How does a small helical protein hold a surface that mixes charged and greasy groups? The site here, on the bacterial transcriptional regulator IscR, is rich in arginine and lysine, but also offers an aspartate, hydrophobic side chains and exposed backbone. Charged groups give up contact with water when buried, so any binder has to repay that cost.

Target sequence: MRISARTEYAVLALMKLAQHVDLHPMRAKDIAESADIPKAFLDQLLLDLRRAGLIRSIRGPGGGFALANHPENILLHDIILAVDSTALCSACGIKTADGSPCTLPAYCALREVWQQVDEAAERVLQGITLATLVDRQSELEGHTMFYI

Starting binder, a 94-residue minibinder: HSREEEQRREQEQALRDLKEFVEKLREIDAELADRAERIAERLEELVEGGEMSQEQFQEFDSVFDVIYGLLEDGDFDRAKFARYIRMMEEVVAQ

In silico complex, binder last:
């Protein structure tokens, strides 16, 4: 399994929303700047994330994009599926030219292994929330508290 | 509040926002604003008639959320806006 740049940018954008004070909305331009994401990339990601129900928009002054659910309720698995639905498939790339399944026997020992890899990956990704990622990132950075 | 009442309020709010979007877009591109105004007229018919499914509304609102944010940021690109407007036209035409 290889995580695409789209997936990495999507996770970074959502982490910025999760880290924003009181989960207040952020404008798309501010998300792009804060997460160092090319703006054209972010516009498409925001559409994908909105279609998946992971973010919502608040329109008008003081508006922008916000998480649709609390970070504790957003699975890394769901983020990946929202922006790269094929990322959770191991590359058993044995297919005919028209994309149909391989002509080998109905069962394949190597395909069984790739299925186990996919299942293990899904279990890990379903066990990780956006909140977990944010908390772990803060720990790695040695977050400094400035509030009294 | 029932879920149906909440959905109706969301649809009515989106309609108000779309009318505001049309006004702002008209200052930039009259042709795209005319298209968006026709979308608003169709959306109003669907909302008042109770004919818009939640799935149809969520698809419309997802596209509208993005293009509305682009306009608010001053990030106008005619080809991009035309594409999003076409998506919205297709959703409300169903």
């Amino acid at each position: 399994m290889r995580i695409s740049a789209r997936t990495e940018y999507a996770v970074l954008a959502l982490m910025k929303l999760a880290q924003h004070v009181d989960l207040h909305p952020m404008r798309a331009k501010d998300i792009a700047e804060s997460a160092d994401i090319p703006k054209a990339f972010l516009d498409q990601l925001l559409l994908d994330l909105r279609r998946a129900g992971l973010i919502r928009s608040i329109r008008g002054p003081g508006g922008g994009f916000a998480l649709a659910n609390h970070p504790e309720n957003i699975l890394l698995h769901d983020i990946i599926l929202a922006v790269d639905s094929t990322a959770l498939c191991s590359a058993c790339g044995i297919k005919t030219a028209d994309g149909s399944p391989c002509t080998l026997p109905a069962y394949c020992a190597l395909r069984e292994v790739w299925q186990q890899v996919d299942e293990a990956a899904e279990r890990v990704l379903q066990g990780i929330t956006l909140a977990t990622l944010v908390d772990r990132q803060s720990e790695l950075e040695g977050h400094t508290m400035f509030y009294i | 509040h029932s879920r149906e009442e909440e959905q109706r309020r969301e649809q009515e709010q989106a309609l108000r926002d779309l009318k505001e979007f049309v006004e702002k877009l008209r200052e930039i591109d009259a042709e795209l604003a005319d298209r968006a105004e026709r979308i608003a007229e169709r959306l109003e018919e669907l909302v008042e008639g109770g004919e818009m499914s939640q799935e149809q509304f969520q698809e419309f609102d997802s596209v509208f959320d993005v293009i509305y944010g682009l306009l608010e940021d001053g990030d106008f690109d005619r080809a991009k806006f035309a594409r999003y407007i076409r998506m919205m036209e297709e959703v409300v035409a169903q």

All structures and outcomes described here come from computation, not from experiment. Each step makes one replacement in the template, meaning the best design so far.

## Step 1: position 14

Following Ala14→Leu in helix 1, how does the binder compare with the template?

Result: It is predicted to bind better, and becomes the new template.

Ala14 only grazes the target's Arg59, and leucine makes no lasting target contact, so direct contacts do not explain the gain. Elsewhere, the binder's Tyr84 gains a hydrogen bond to the backbone of target Asp43, and its Met87 settles against target Leu47. The binder's Gln58 and Asp73 lose their contacts with target Arg50 and Lys29, respectively. A small shift in how the helices sit may be responsible.

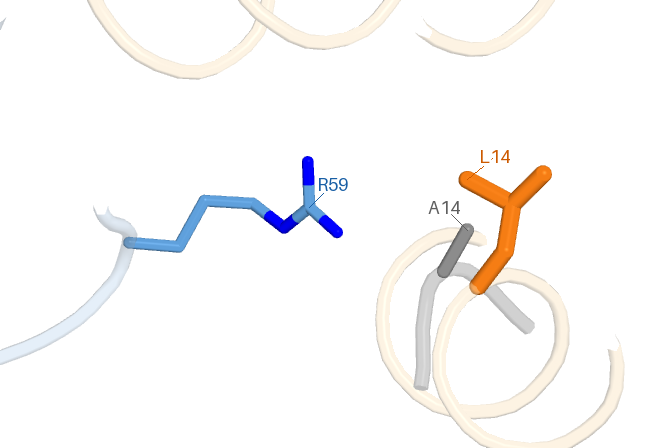
Ala14→Leu near target Arg59, with the old side chain in gray, the new one in orange and target residues in blue. In every panel, a dashed line is a polar contact in that particular model; the text goes by what most predictions agree on, which may be fewer bonds.

## Step 2: position 69

Would the Gly69→Leu variant, altered in helix 3, outcompete the template for the target?

Result: Yes, by the prediction it would, and Leu69 is carried forward.

Glycine has no side chain and makes no stable contact here. Leucine reaches the target's Gly64 and Phe65, while the binder's Val66 trades target Leu46 for Phe65. The likely benefit is that nonpolar bulk fills a gap beside an aromatic ring; replacing flexible glycine may also steady the helix.

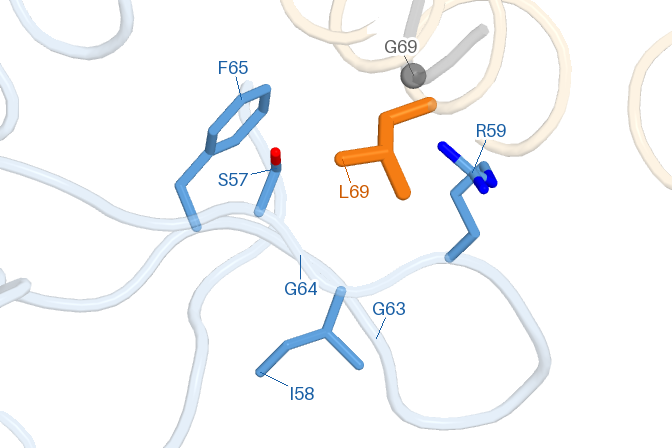
Gly69→Leu beside target Ser57, Ile58, Gly64 and Phe65.

## Step 3: position 17

Should Asp17→Glu, in helix 1, be labelled a gain, a loss or neutral for binding?

Result: A predicted loss. The template keeps Asp17.

Both acids lie against the target's Arg59 and form a salt bridge with it, and the variant even adds a hydrogen bond from binder Glu72 to the backbone of target Gly60. The contacts therefore leave the loss unexplained. Possibly the longer, more flexible glutamate pays more to hold the same pairing.

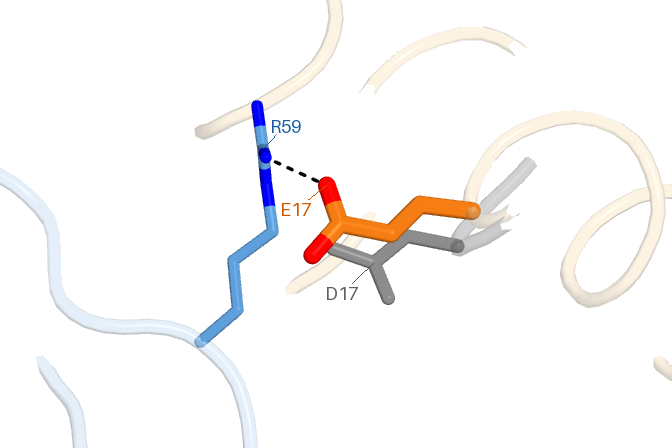
Asp17→Glu next to target Arg59.

## Step 4: position 65

Claim: Asp65→Trp, in helix 3, makes a better binder than the template. Agree or disagree?

Result: Disagree; predicted binding is far worse, and Asp65 stays.

Asp65 forms salt bridges with the target's Arg50 and Arg59 and a hydrogen bond with its Ser57. With tryptophan, no reliable bound arrangement emerges, so its contacts cannot be described. A large neutral ring presumably both crowds this polar spot and removes the charge that the arginines share.

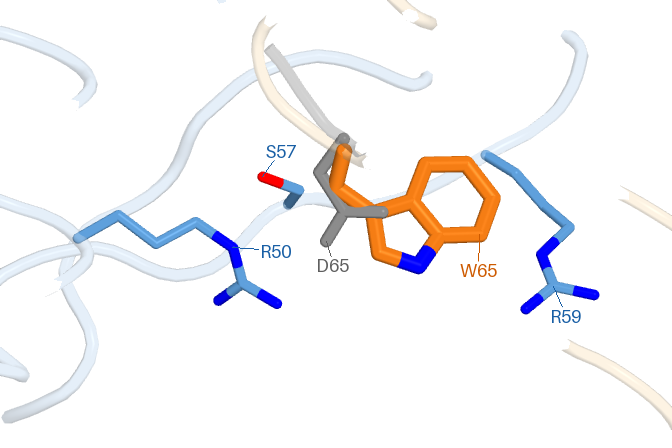
Asp65→Trp among target Arg50, Ser57 and Arg59.

## Step 5: position 68

Say we put Tyr68→Arg into helix 3. Gain, loss or no real change in binding?

Result: A large computed loss, so the template is unchanged.

Tyr68 rests against the target's Arg59, and an aromatic ring is a good partner for arginine's flat, positive end. The variant cannot be placed on the target with confidence. Losing the ring is a plausible cause, perhaps compounded by bringing like charges together.

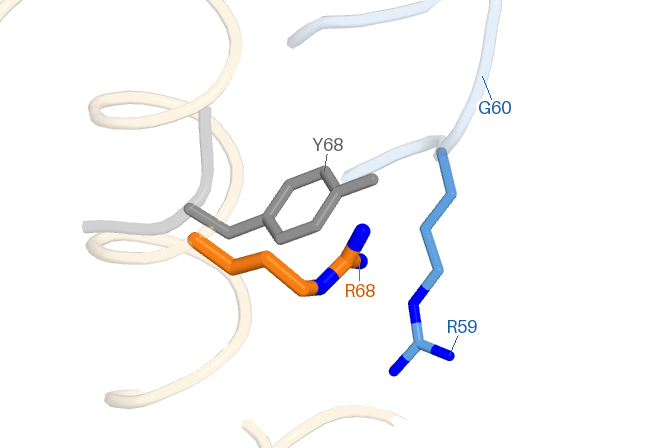
Tyr68→Arg near target Arg59 and Gly60.

## Step 6: position 14

Might the Leu14→Thr variant be expected to bind the target more poorly?

Result: No; binding should be similar, according to the model. Leu14 remains.

In this comparison, leucine and threonine each just brush the target's Arg59. Since a smaller, more polar residue does about as well, the gain in step 1 probably does not depend on a specific hydrophobic contact by leucine.

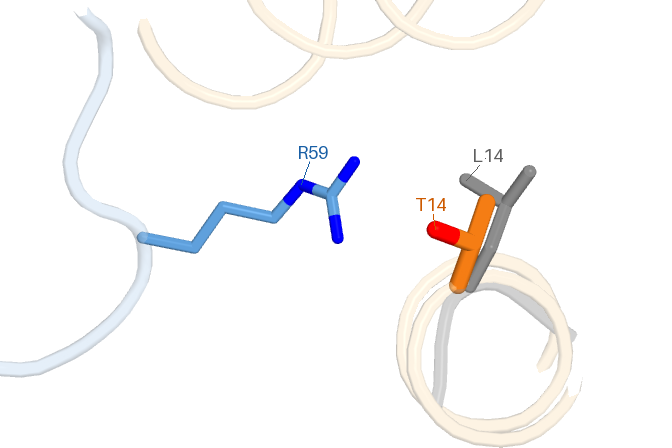
Leu14→Thr near target Arg59.

## Step 7: position 69

After Leu69→Ile, how does binding compare with that of the template?

Result: It is predicted to be comparable, and the template keeps Leu69.

Isoleucine preserves the packing against the target's Gly64 and Phe65 and also touches its Ser57 and Ile58. The binder's Glu72 gains packing and a hydrogen bond to the backbone at target Gly60. These extra contacts bring no clear advantage, which suggests that filling the space matters more than how the side chain branches.

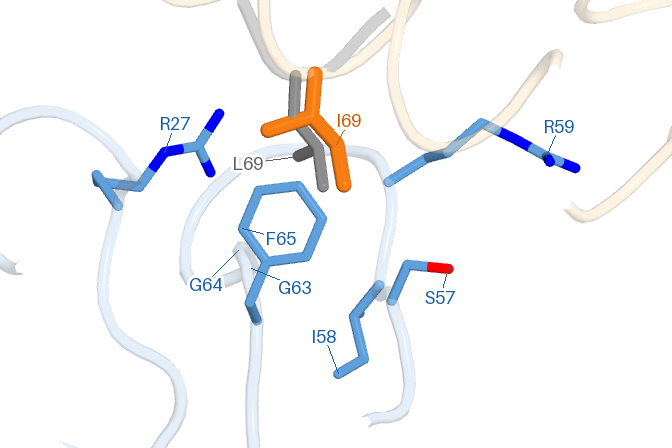
Leu69→Ile beside target Ser57, Ile58, Gly64 and Phe65.

## Step 8: position 59

Would Glu59→Ile, in helix 3, let the binder outcompete the template?

Result: No, it is predicted to lose. Glu59 is retained.

The binder's Glu59 makes a salt bridge with the target's Arg51, whereas isoleucine hardly reaches that residue. The hydrogen bond from binder Ser62 to target Arg50 also disappears. A nonpolar side chain cannot balance arginine's charge, which probably accounts for the decline.

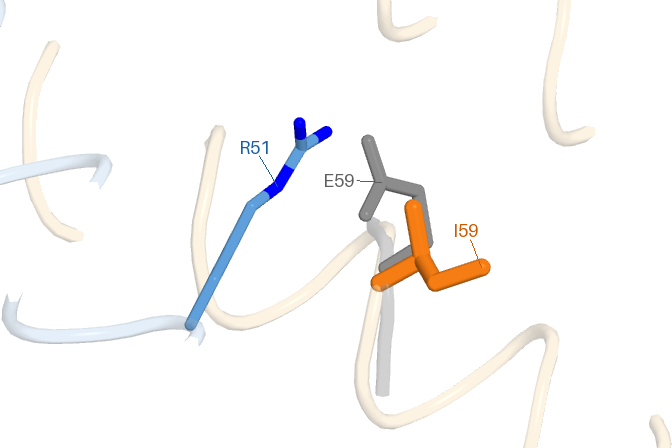
Glu59→Ile next to target Arg51.

## Step 9: position 72

Which label fits the binding effect of Glu72→Asp in helix 3: gain, loss or neutral?

Result: Neutral, as computed. The template keeps Glu72.

Here glutamate only skims the target's Arg27 and Gly60, while aspartate forms a salt bridge with Arg27. A new ion pair need not be an improvement: this one involves a target loop, where competition from water may cancel much of its value.

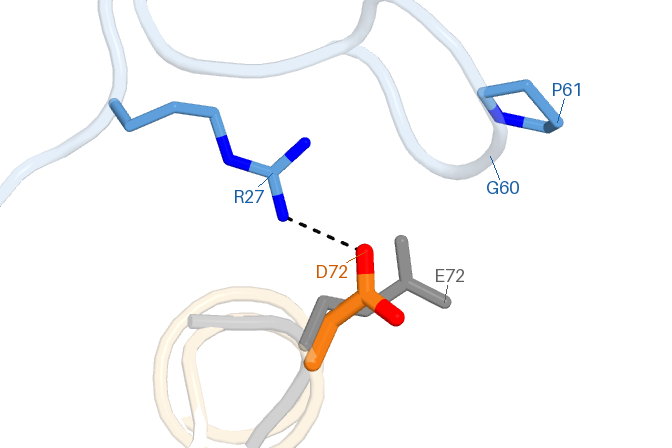
Glu72→Asp near target Arg27, Gly60 and Pro61.

## Step 10: position 59

Claim: the Glu59→Lys variant binds better than the template. Agree or disagree?

Result: Disagree; it is modelled as binding worse, and Glu59 stays.

Lysine gives up the salt bridge with target Arg51 and finds no steady partner. Binder Ser62 again loses its hydrogen bond to target Arg50. Because neutral isoleucine and positive lysine both fall short, the missing acid is a simpler explanation than repulsion alone.

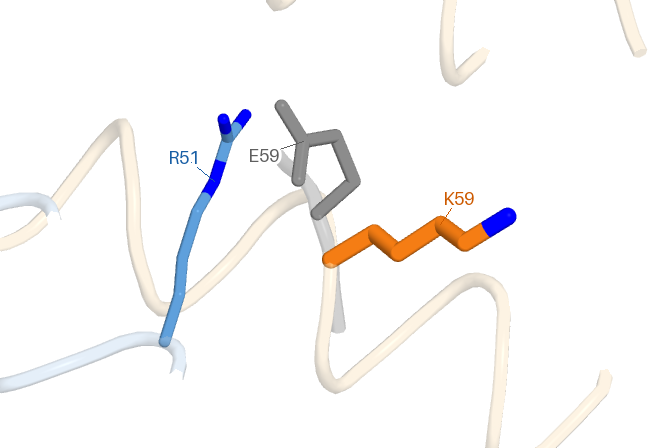
Glu59→Lys next to target Arg51.

## Step 11: position 70

Suppose helix 3 carries Leu70→Asp. Does binding rise, fall or hold steady?

Result: No real change is predicted, and Leu70 remains.

Leu70 lies against the target's Asp43. Aspartate instead pairs with target Lys39, but puts its negative charge close to Asp43. The binder's Glu72 gains contact with target Gly60, its Asp65 loses the salt bridge to target Arg50, and its Val66 leaves target Leu47 and Phe65. The gains and losses appear to offset each other.

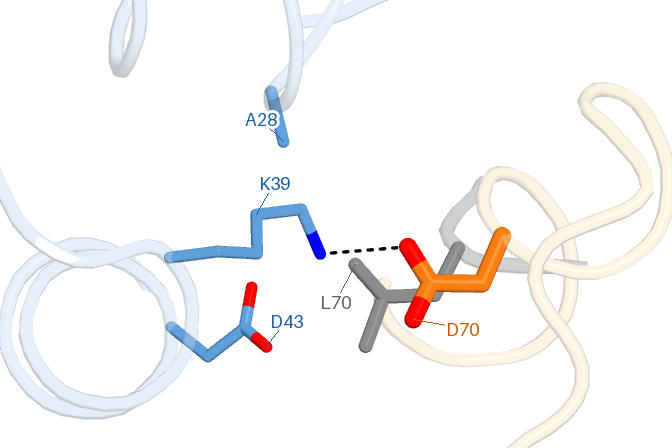
Leu70→Asp near target Ala28, Lys39 and Asp43.

## Step 12: position 68

Might poorer binding be expected from the Tyr68→Asp variant?

Result: Yes, much poorer binding is expected. Tyr68 is kept.

Like tyrosine, aspartate touches the target's Arg59, yet it forms no salt bridge there. The binder's Tyr84 also loses its hydrogen bond to the backbone of target Asp43. With either charge faring badly at position 68, the likely requirement is tyrosine's broad aromatic surface.

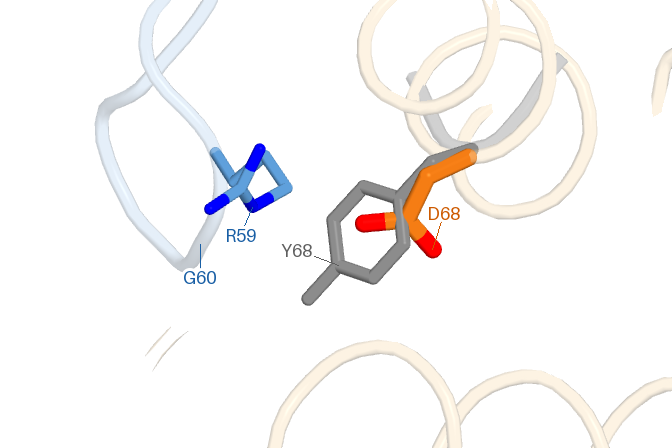
Tyr68→Asp near target Arg59 and Gly60.

## Step 13: position 73

With Asp73→Tyr in helix 3, how does the binder measure up to the template?

Result: It is predicted to bind far worse, so Asp73 stays.

In the template, Asp73 nestles against the target's Arg27 and Lys29 and makes a salt bridge with Arg27. The tyrosine variant yields no trustworthy bound structure. This basic patch seems to suit a compact acid, although lost charge and added bulk cannot be told apart here.

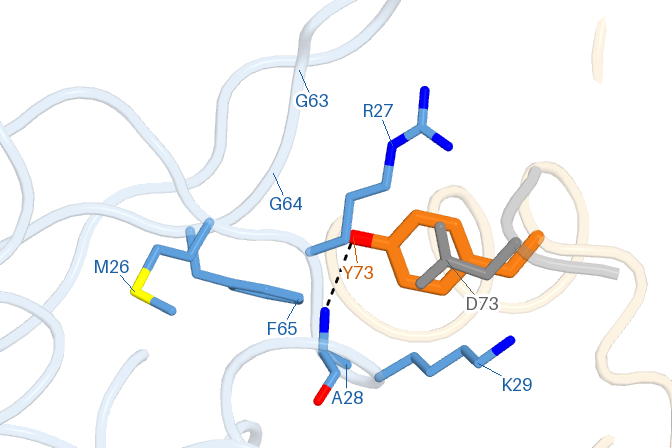
Asp73→Tyr beside target Arg27, Ala28 and Lys29.

## Step 14: position 80

Would the Lys80→Arg variant, altered in helix 4, beat the template in competition for the target?

Result: Yes, and by a wide predicted margin. It becomes the new template.

Both residues pack against the target's Asp43 and form a salt bridge with it, but arginine avoids lysine's close approach to the like charge of target Lys39. The binder's Val66 now touches Asp43, its Tyr84 adds a hydrogen bond to that residue, and its Asp73 bonds to the backbone of target Lys29. Binder Leu70 leaves Asp43, and binder Asp75 loses both its pairing with Lys39 and its unfavorable proximity to Asp43.

Arginine's flat guanidinium group spreads its charge and is well shaped to meet a carboxylate. That fit, with less repulsion, may seat the surrounding interface better.

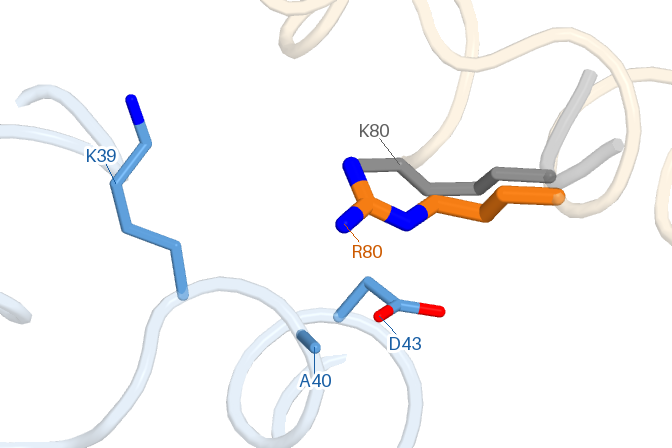
Lys80→Arg near target Lys39, Ala40 and Asp43.

## Step 15: position 80

Does Arg80→Met count as a gain, a loss or neutral for binding?

Result: A large predicted loss. Arg80 is retained.

Methionine still touches the target's Asp43 but cannot form the salt bridge. The binder's Leu70, Glu72 and Asp75 regain contacts with target Asp43, Arg27 and Lys39, respectively, while its Ser62, Val66 and Asp73 lose interactions with target Arg50, Asp43 and the Lys29 backbone. Length alone is evidently not enough: the position appears to need positive charge, better supplied by arginine than by lysine.

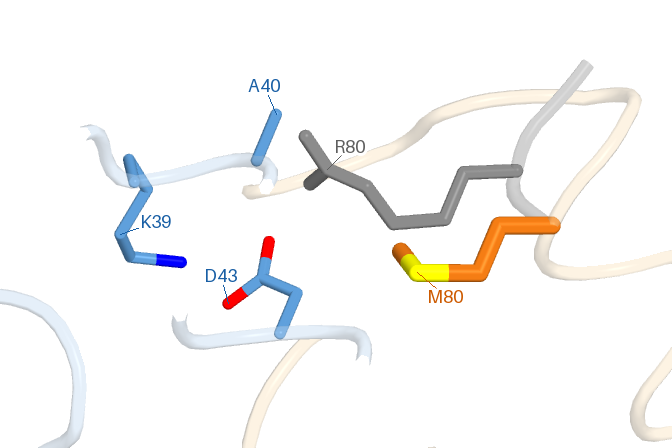
Arg80→Met near target Lys39, Ala40 and Asp43.

## What the target wants

The best design carries Ala14→Leu + Gly69→Leu + Lys80→Arg. It is predicted to bind far better than the starting binder, with a confidently modelled interface.

Final sequence: HSREEEQRREQEQLLRDLKEFVEKLREIDAELADRAERIAERLEELVEGGEMSQEQFQEFDSVFDVIYLLLEDGDFDRARFARYIRMMEEVVAQ

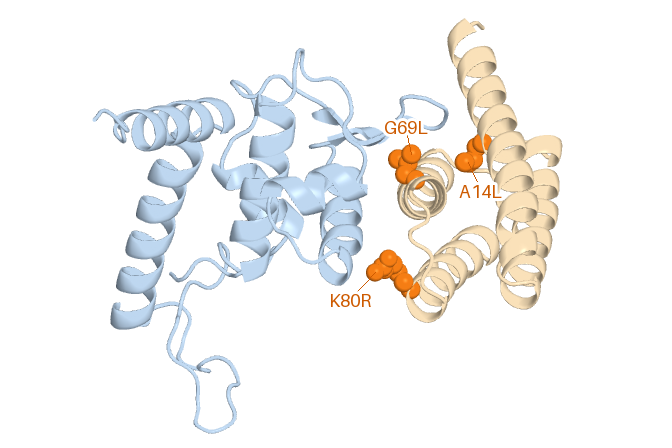
The whole final complex, with the target in pale blue, the binder in pale orange and side chains that differ from the start as orange spheres.

The predictions favor acids facing the target's arginines: binder Asp65 at Arg50 and Arg59, Glu59 at Arg51, Asp73 at Arg27, and the short Asp17 at Arg59. The binder's Asp61 also pairs with Arg50 and Arg59, though it is never varied. Target Arg59 additionally calls for the ring of binder Tyr68.

Opposite target Asp43, the favored residue is arginine at binder position 80, supported in the final model by the untested Arg83 and Tyr84. Position 69 wants a hydrophobic side chain, leucine or isoleucine, against target Gly64 and Phe65, while the binder's Val66 and Met87 cover target Leu47. Positions 14, 70 and 72 tolerate some variation, although leucine is preferred to alanine at 14.

The predictions argue against bulky aromatics at binder positions 65 and 73, a charged residue in place of Tyr68, a longer acid at 17, and removing the acid at 59 or the positive charge at 80. They also warn against judging a design by added contacts alone, since a new salt bridge or extra packing can leave predicted binding unchanged.